# Design review: a minibinder for a Bacteroidota carboxypeptidase regulatory-like domain protein

This site posed the problem of covering exposed hydrophobic side chains that lay among charged ones. A short target helix and the loop after it carried tyrosine, tryptophan and leucine beside several carboxylates and an arginine, and burying such a surface takes water away from groups that prefer to stay solvated. The target was a carboxypeptidase regulatory-like domain-containing protein from Bacteroidota, possibly a single domain of it, and the starting design was an 89-residue minibinder.

Target sequence: MKKLQQGIRFLFCISILTGLLAACEKPDNLPQLEIRILDINEQPVAGAFSALFETYEDWLAREDPVQVWRRSDSGGKILFTDLEEKIYFIYVRNSEADNSLDEISLAEPLKINYKTEVTIHIR

Starting design: DVEVETEDEEDFLRRAVEIAENEDDDNAEEESTVRIRRRNAGGGGAWTTEEVTITKREYRAYREARPKKSPQAVARVIYQMKLREAAAQ

The two are predicted to dock like this:
Amino acid sequence: MKKLQQGIRFLFCISILTGLLAACEKPDNLPQLEIRILDINEQPVAGAFSALFETYEDWLAREDPVQVWRRSDSGGKILFTDLEEKIYFIYVRNSEADNSLDEISLAEPLKINYKTEVTIHIR
Amino acid sequence: DVEVETEDEEDFLRRAVEIAENEDDDNAEEESTVRIRRRNAGGGGAWTTEEVTITKREYRAYREARPKKSPQAVARVIYQMKLREAAAQ
Repeated sequence: MKKLQQGIRFLFCISILTGLLAACEKPDNLPQLEIRILDINEQPVAGAFSALFETYEDWLAREDPVQVWRRSDSGGKILFTDLEEKIYFIYVRNSEADNSLDEISLAEPLKINYKTEVTIHIR
Repeated sequence: DVEVETEDEEDFLRRAVEIAENEDDDNAEEESTVRIRRRNAGGGGAWTTEEVTITKREYRAYREARPKKSPQAVARVIYQMKLREAAAQ
């Protein structure tokens, strides 16, 4: 009787070990969003300010961005990292122009393990 | 092309907040108004003048619903909603 129950305990230990091996999964990379900022002449806009918002109302308010405001580099690009699988609202401006009358949101949710690239025009 | 007078936006929002926060005035219909010149995206060279208004009633209703937003942010939401509705027509 007791020797049959040792076989059950052995199978239980094997199951625990198998579960530990399955727990060594490759970590996911959180979504990234790269924004290329162009003016009406299709020229890159360096030094523009940008932020992302979870809701349309936060975008309208220009308050409570998901991360700190960022500035575009010399190539007119901004990279946001460590995002979520969401459709974000995007605000971009410089001293003369912004994107408020153009496209303001992503077409689809961001994806884990992907860098999404979008182009935003300001006028 | 749509041109919005962005220089005036912050001044407009500041004045709208001052009017709406005035405790000595019970007139809920008191409003702050800005005029916006627009040129249609289709061209043609014609300008239209539109007005964007924020009433004391609107501002206070929004402020009560969003107590953590700054006064200027509350006014900006109302202004931007109206601006975008006008552009969609």

All structures and changes in binding were predicted by computation, and none was confirmed by measurement. Each trial was made from the best design so far, called the baseline, and every substitution was in the binder.

## Helix 3 against the target helix

Trial 1 combined V2E, L13F and Q80L, and predicted affinity fell sharply. In the starting design, the binder's V2 in strand 1 had rested on target L101, and its Q80 in helix 3 had lain against target L60 and R62. Its L13, in helix 1, had no consistent contact with the target. The variant could not be placed reliably on the site. A charge beside a leucine, the loss of a polar amide near an arginine, or a bulky ring disturbing the fold could each have contributed, and none of the substitutions was kept.

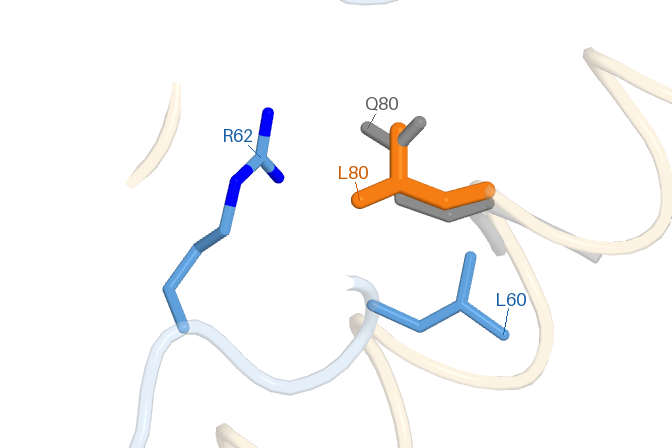
Q80L is shown with target L60 and R62, with the old side chain in gray, the new one in orange and target residues in blue. Here and below, any dashes link polar atoms that lie close in one sampled model; the text follows the consensus of the predictions, so the two can differ.

In trial 2, V77I was predicted to favor binding. Both valine and isoleucine at this helix 3 position sat against target E57, L60 and A61, but the binder shifted on the site. Its R38 reached target L101 and its R84 reached target I104. In exchange, it gave up the salt bridge from D1 to target R123, the contact of V2 with target L101 and a backbone hydrogen bond from S70 to target E63. The gain may have come from the extra nonpolar carbon or from the repositioning as a whole. V77I entered the baseline.

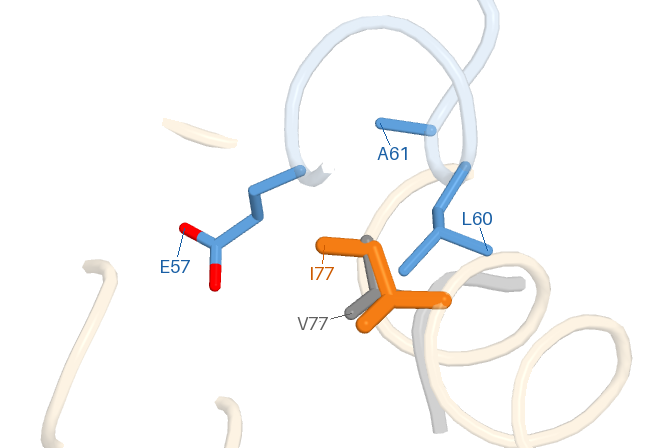
V77I is shown with target E57, L60 and A61.

With I77K, in trial 3, the modelled association seemed to deteriorate greatly. Isoleucine had covered target L60 and A61 along with part of E57, whereas the lysine variant gave no dependable bound structure. Although the nearby glutamate offered a possible charge partner, the cost of burying an ammonium group against leucine and alanine probably outweighed it. The baseline kept I77.

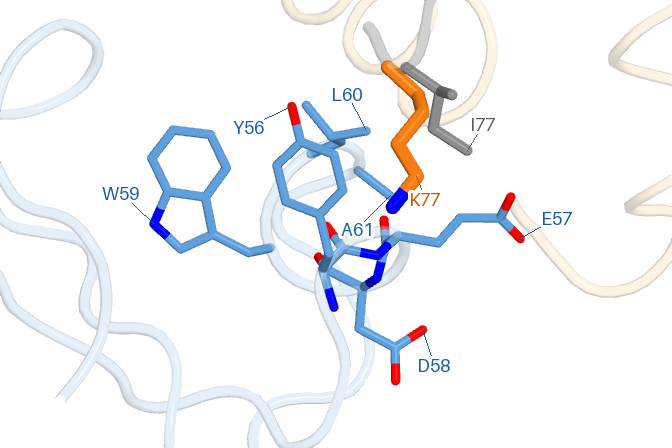
I77K is overlaid on the earlier design's pose, with target Y56 through A61.

## The loop before helix 3 and its neighbors

Trial 4, K68N, yielded a binder expected to grip the target about as firmly as the baseline. Neither lysine nor asparagine at this loop position made a lasting contact with the target. This positive charge therefore appeared dispensable, despite the acidic character of the site. The substitution was not carried forward.

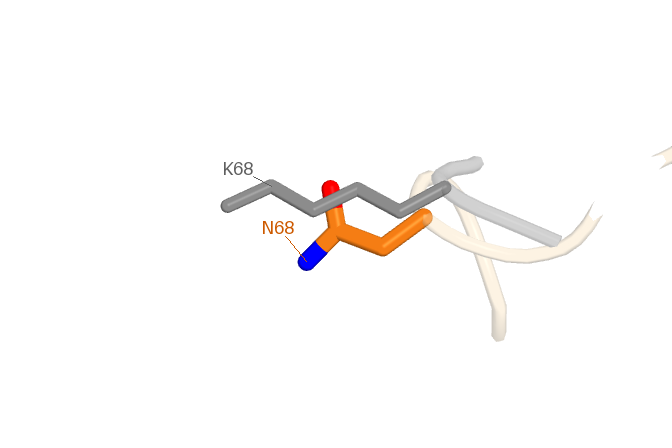
K68N is shown with no target residue close enough to be drawn.

In trial 5, R76E greatly weakened the predicted association. The binder's R76, in helix 3, had hydrogen-bonded to the backbone of target A61 and lain along A61 and R62. With glutamate, no trustworthy placement emerged. A carboxylate cannot donate a hydrogen bond to a backbone carbonyl, and the shorter side chain would also have brought negative charge toward an acidic target loop. Either could have explained the loss, and R76 stayed.

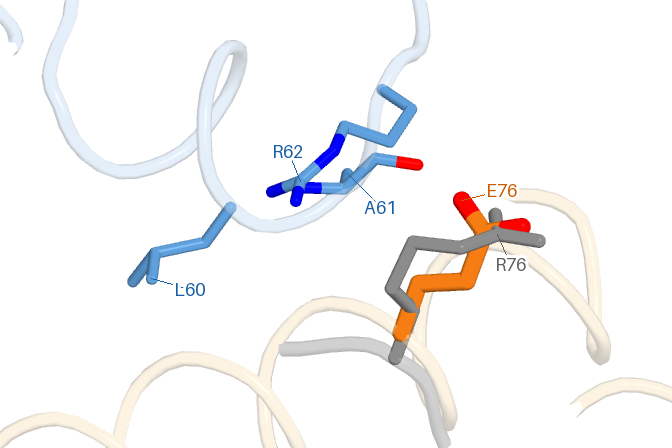
R76E is overlaid on the earlier design's pose, with target L60, A61 and R62.

Trial 6 examined R38T, R66Y and S70D together, and the computed result was a large loss. In the baseline, the binder's R38 in strand 2 had touched target L101. In its loop, R66 had lain against target E57 and formed a salt bridge with it, while S70 had hydrogen-bonded to target E63. The variant's position on the target was uncertain. Tyrosine could not have preserved the salt bridge, and aspartate would have faced another carboxylate, but the trial did not separate these effects. The baseline was unchanged.

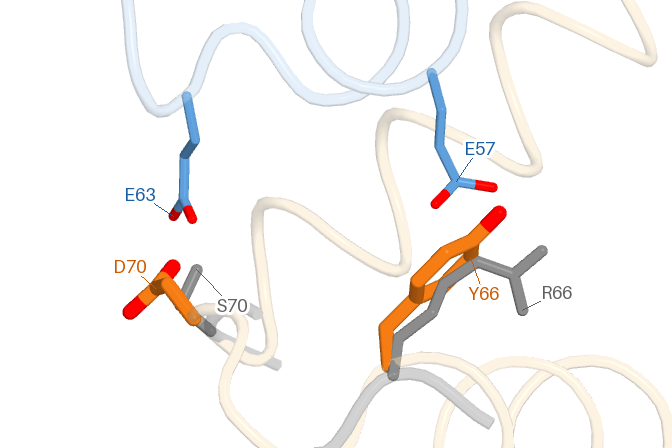
R66Y and S70D are overlaid on the earlier design's pose, with target E57 and E63.

## The far end of helix 3

Trial 7 introduced R84H, and predicted affinity fell. Arginine had hydrogen-bonded to target Y56 and the backbone of target S100, while resting against target Y56, W59 and I104. Histidine preserved the hydrogen bonds and aromatic contacts but no longer reached I104. Its shorter, mostly neutral side chain seemed only a partial replacement for arginine, so R84 was retained.

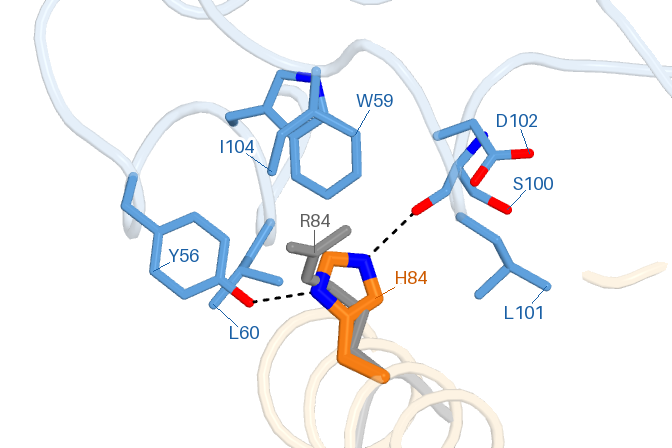
R84H is shown with target residues including Y56, W59, S100 and I104.

Applied to the baseline in trial 8, A87I was predicted to favor binding. Alanine and isoleucine alike only grazed target L101, so the local contact did not explain the gain. Elsewhere, the binder's V2 gained a backbone hydrogen bond to target R123, its V4 settled against target L101, and its S70 recovered the backbone hydrogen bond to target E63. Binder R38 left target L101 and binder R84 left target I104, suggesting that neither contact was essential. The larger side chain may have encouraged a different seating of the binder. A87I joined V77I in the baseline.

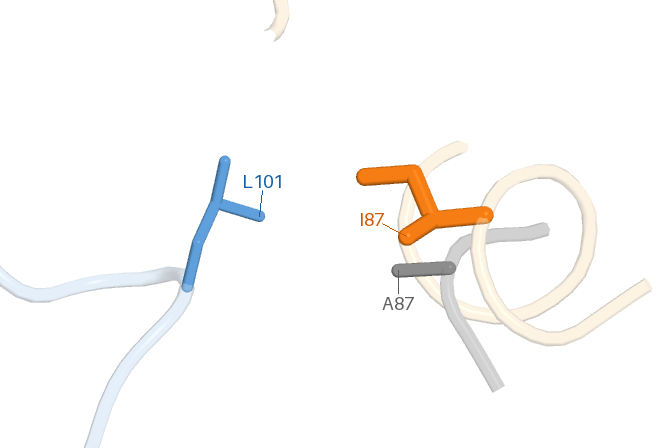
A87I is shown with target L101.

## Helix 2, behind the contact surface

With E64A, in trial 9, the modelled association seemed to hold. Neither the binder's glutamate nor the alanine replacing it engaged the target consistently. Alanine generally suits a helix, and removing a negative charge away from the site brought no evident advantage. The substitution was not adopted.

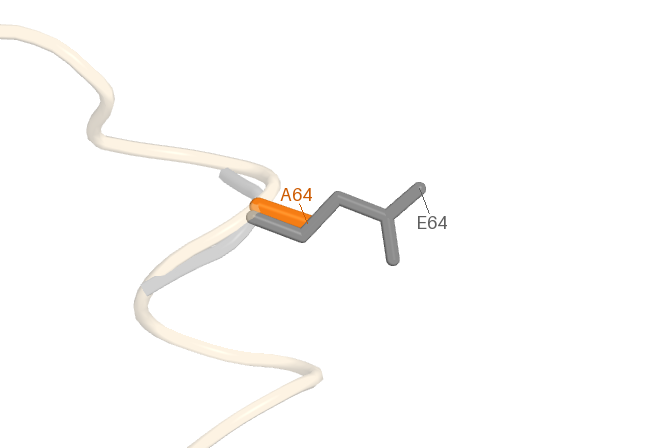
E64A is shown with no target residue near enough to be drawn.

Trial 10, Y62R, yielded a binder expected to grip the target far less firmly. The binder's Y62 had no stable target contact either, yet the arginine variant could not be positioned with confidence. Interface contacts did not explain this. The aromatic ring may have supported the binder's own fold, and the baseline kept it.

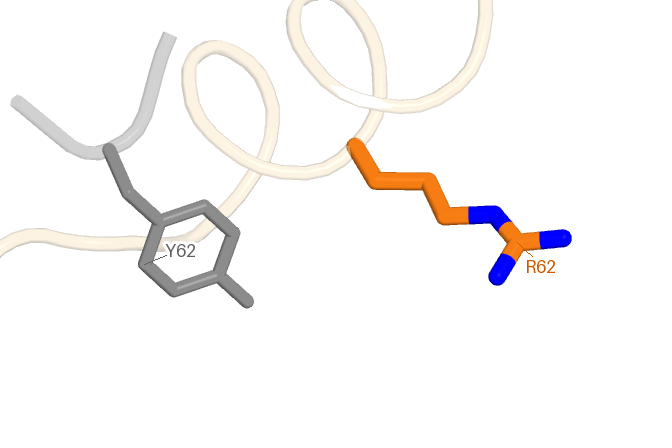
Y62R is overlaid on the earlier design's pose, with no target residue close enough to be drawn.

## The central patch and its surroundings

In trial 11, R66L, I77V and M81R together greatly weakened the predicted association. Binder L66 still touched target E57 but could not form the salt bridge, and binder V77 kept target L60 and A61 while losing E57. In helix 3, R81 lay against target L60 as methionine had, and it formed a new salt bridge with target E57. The binder's K69 also gained contacts with target A61 and E63. Moving the positive charge from the loop to the edge of the hydrophobic patch may have been a poor exchange, although no single substitution could be blamed. All were dropped.

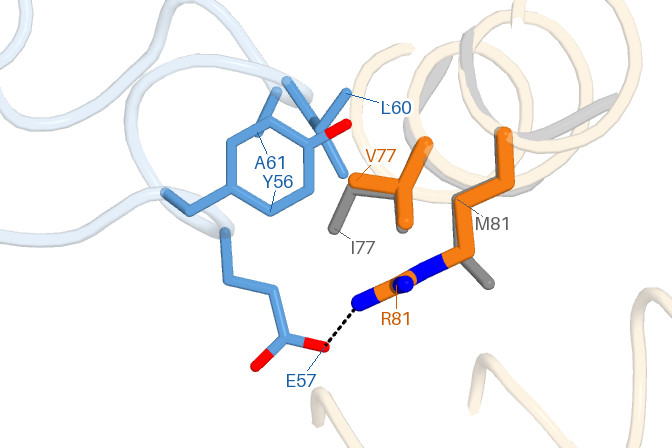
I77V and M81R are shown with target Y56, E57, L60 and A61.

Trial 12 examined N27D, E51T and I77V, and the computed result was a large gain. Binder position 27, in a loop, and position 51, in strand 3, had no persistent target contact before or after. Valine at 77 met target E57, L60 and A61, just as isoleucine had. The binder's D1 regained its salt bridge with target R123, while its Q80 lost contact with target R62.

These modest changes did not readily explain so large a gain, and no one substitution could be credited. The return to valine did suggest that the earlier advantage of isoleucine need not hold in every sequence. All three substitutions entered the baseline alongside A87I.

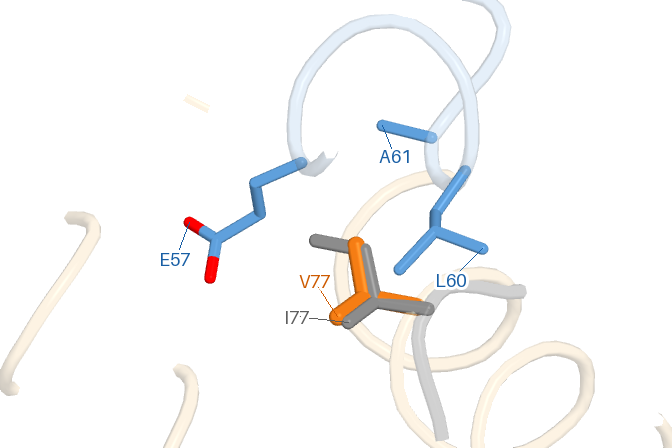
I77V is shown with target E57, L60 and A61.

Trial 13 introduced R76V, and predicted affinity dropped steeply. Arginine had maintained its hydrogen bond to the backbone of target A61 and its packing against A61 and R62, despite lying near the positive charge of R62. Valine removed that potential repulsion, but the variant had no reliable bound arrangement. Since neutral valine and acidic glutamate both fared badly, the loss of arginine's reach and hydrogen bonding was the likelier common cause. R76 remained.

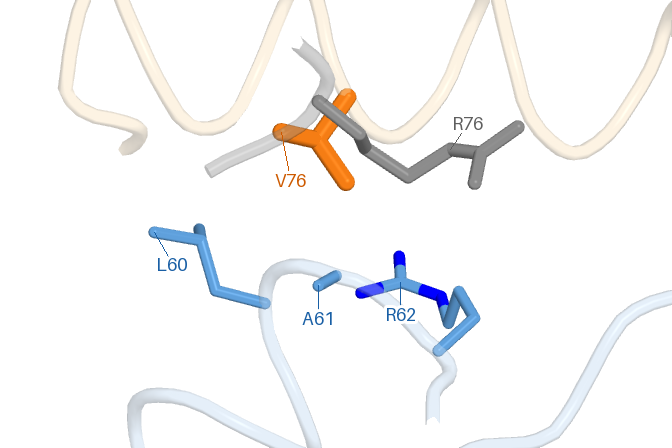
R76V is shown with target L60, A61 and R62.

## The flanks of the interface and the scaffold

In trial 14, Y62R was applied to the updated baseline and was predicted to disfavor binding strongly. As before, the helix 2 tyrosine had no regular contact with the target, and the variant found no convincing placement. The same result in a second background was consistent with a structural role for the binder's Y62, which was retained.

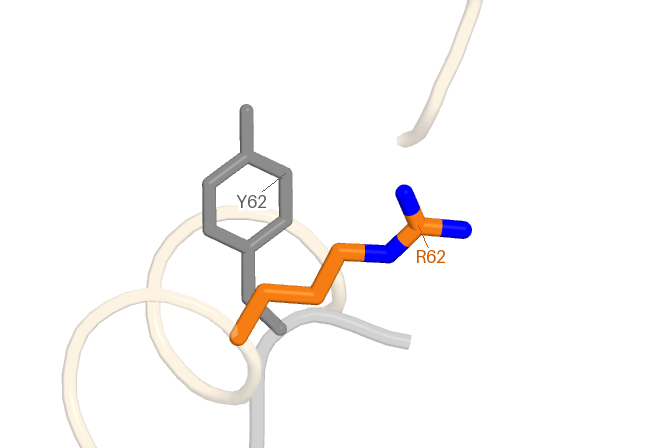
Y62R is shown with no target residue near enough to be drawn.

With R84A, in trial 15, the modelled association seemed to deteriorate severely. Alanine only brushed target Y56, losing the hydrogen bonds to Y56 and the S100 backbone as well as the contact with target W59. The binder's Q80 regained target R62 without making up the difference. Histidine had preserved those interactions and cost less in its own trial, which suggested that this position needed both reach and hydrogen-bonding groups. The baseline kept R84.

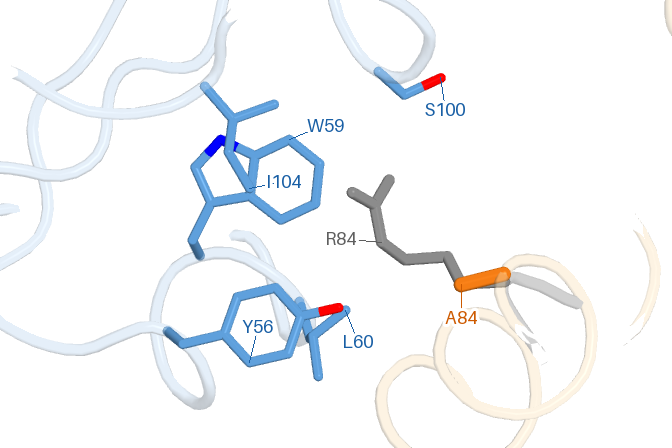
R84A is shown with target Y56, W59, L60, S100 and I104.

Trial 16 combined D1E, K69R and Q80V, yielding a binder expected to hold the target much less firmly. Binder E1 lost the salt bridge that aspartate had made with target R123. In the loop, R69 kept lysine's salt bridges to target D58 and D64, added one to E63 and touched A61, but lost the hydrogen bond to the E63 backbone. Binder V80 met target W59 as well as L60.

Elsewhere, binder L83 gained target L101, while R76 stopped packing against target A61 and V77 against target E57. The new contacts apparently did not compensate for those disturbed, though the individual effects remained unresolved. None of the substitutions was kept.

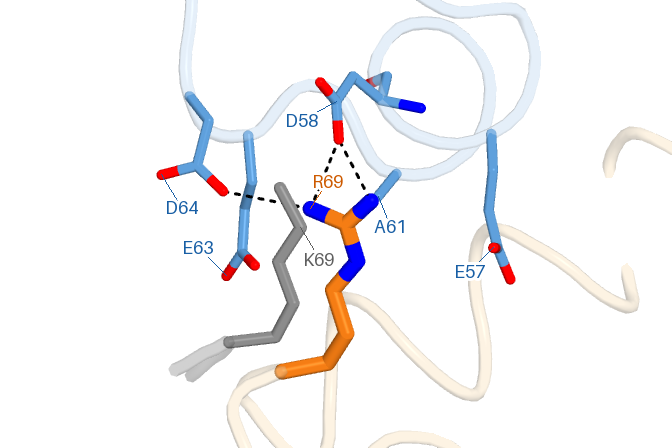
K69R is shown with target E57, D58, A61, E63 and D64.

In trial 17, K69E greatly weakened the predicted association. Lysine had bridged target D58 and D64 and hydrogen-bonded to the backbone of target E63. The glutamate variant gave no credible complex, probably because it replaced attraction with repulsion in a cluster of carboxylates. This contrasted with the neighboring binder K68, whose charge had been removed with little effect. K69 stayed.

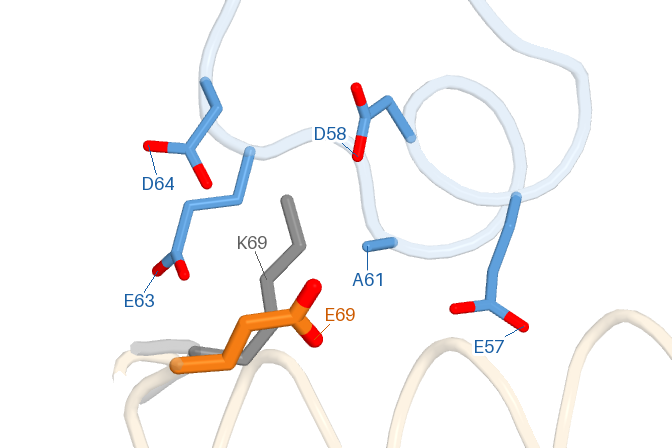
K69E is overlaid on the earlier design's pose, with target E57, D58, A61, E63 and D64.

## The interface as a whole

The best design came from trial 12 and differed from the start by N27D, E51T and A87I. It was predicted to bind far better than the starting design, with a confidently modelled interface in which its I87 rested against target L101.

Final design: DVEVETEDEEDFLRRAVEIAENEDDDDAEEESTVRIRRRNAGGGGAWTTETVTITKREYRAYREARPKKSPQAVARVIYQMKLREAIAQ

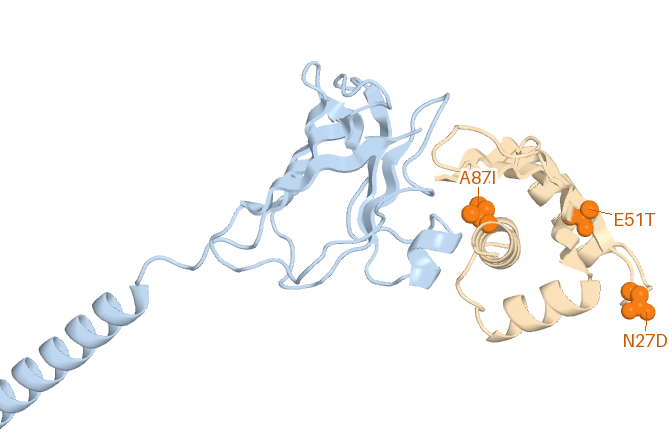
The final complex is shown with the target in pale blue, the binder in pale orange and the side chains that differ from the start as orange spheres.

The predictions favored a nonpolar center with precisely placed polar groups around it. Valine or isoleucine at binder position 77 covered target L60 and A61, with binder Q80 and M81 alongside. Single substitutions gave the clearest support to lysine at 69 between target D58 and D64, arginine at 76 against the target A61 backbone, and arginine at 84 reaching target Y56, W59 and S100. They also favored isoleucine over alanine at 87 and, away from the site, tyrosine over arginine at 62.

The favored design also paired binder D1 with target R123, R66 with target E57 and S70 with target E63, although those positions were changed only in combinations. The predictions argued against putting lysine at 77, placing acids at 69 or 76, shortening the arginines at 76 or 84, and treating an added salt bridge as sufficient evidence of a better binder.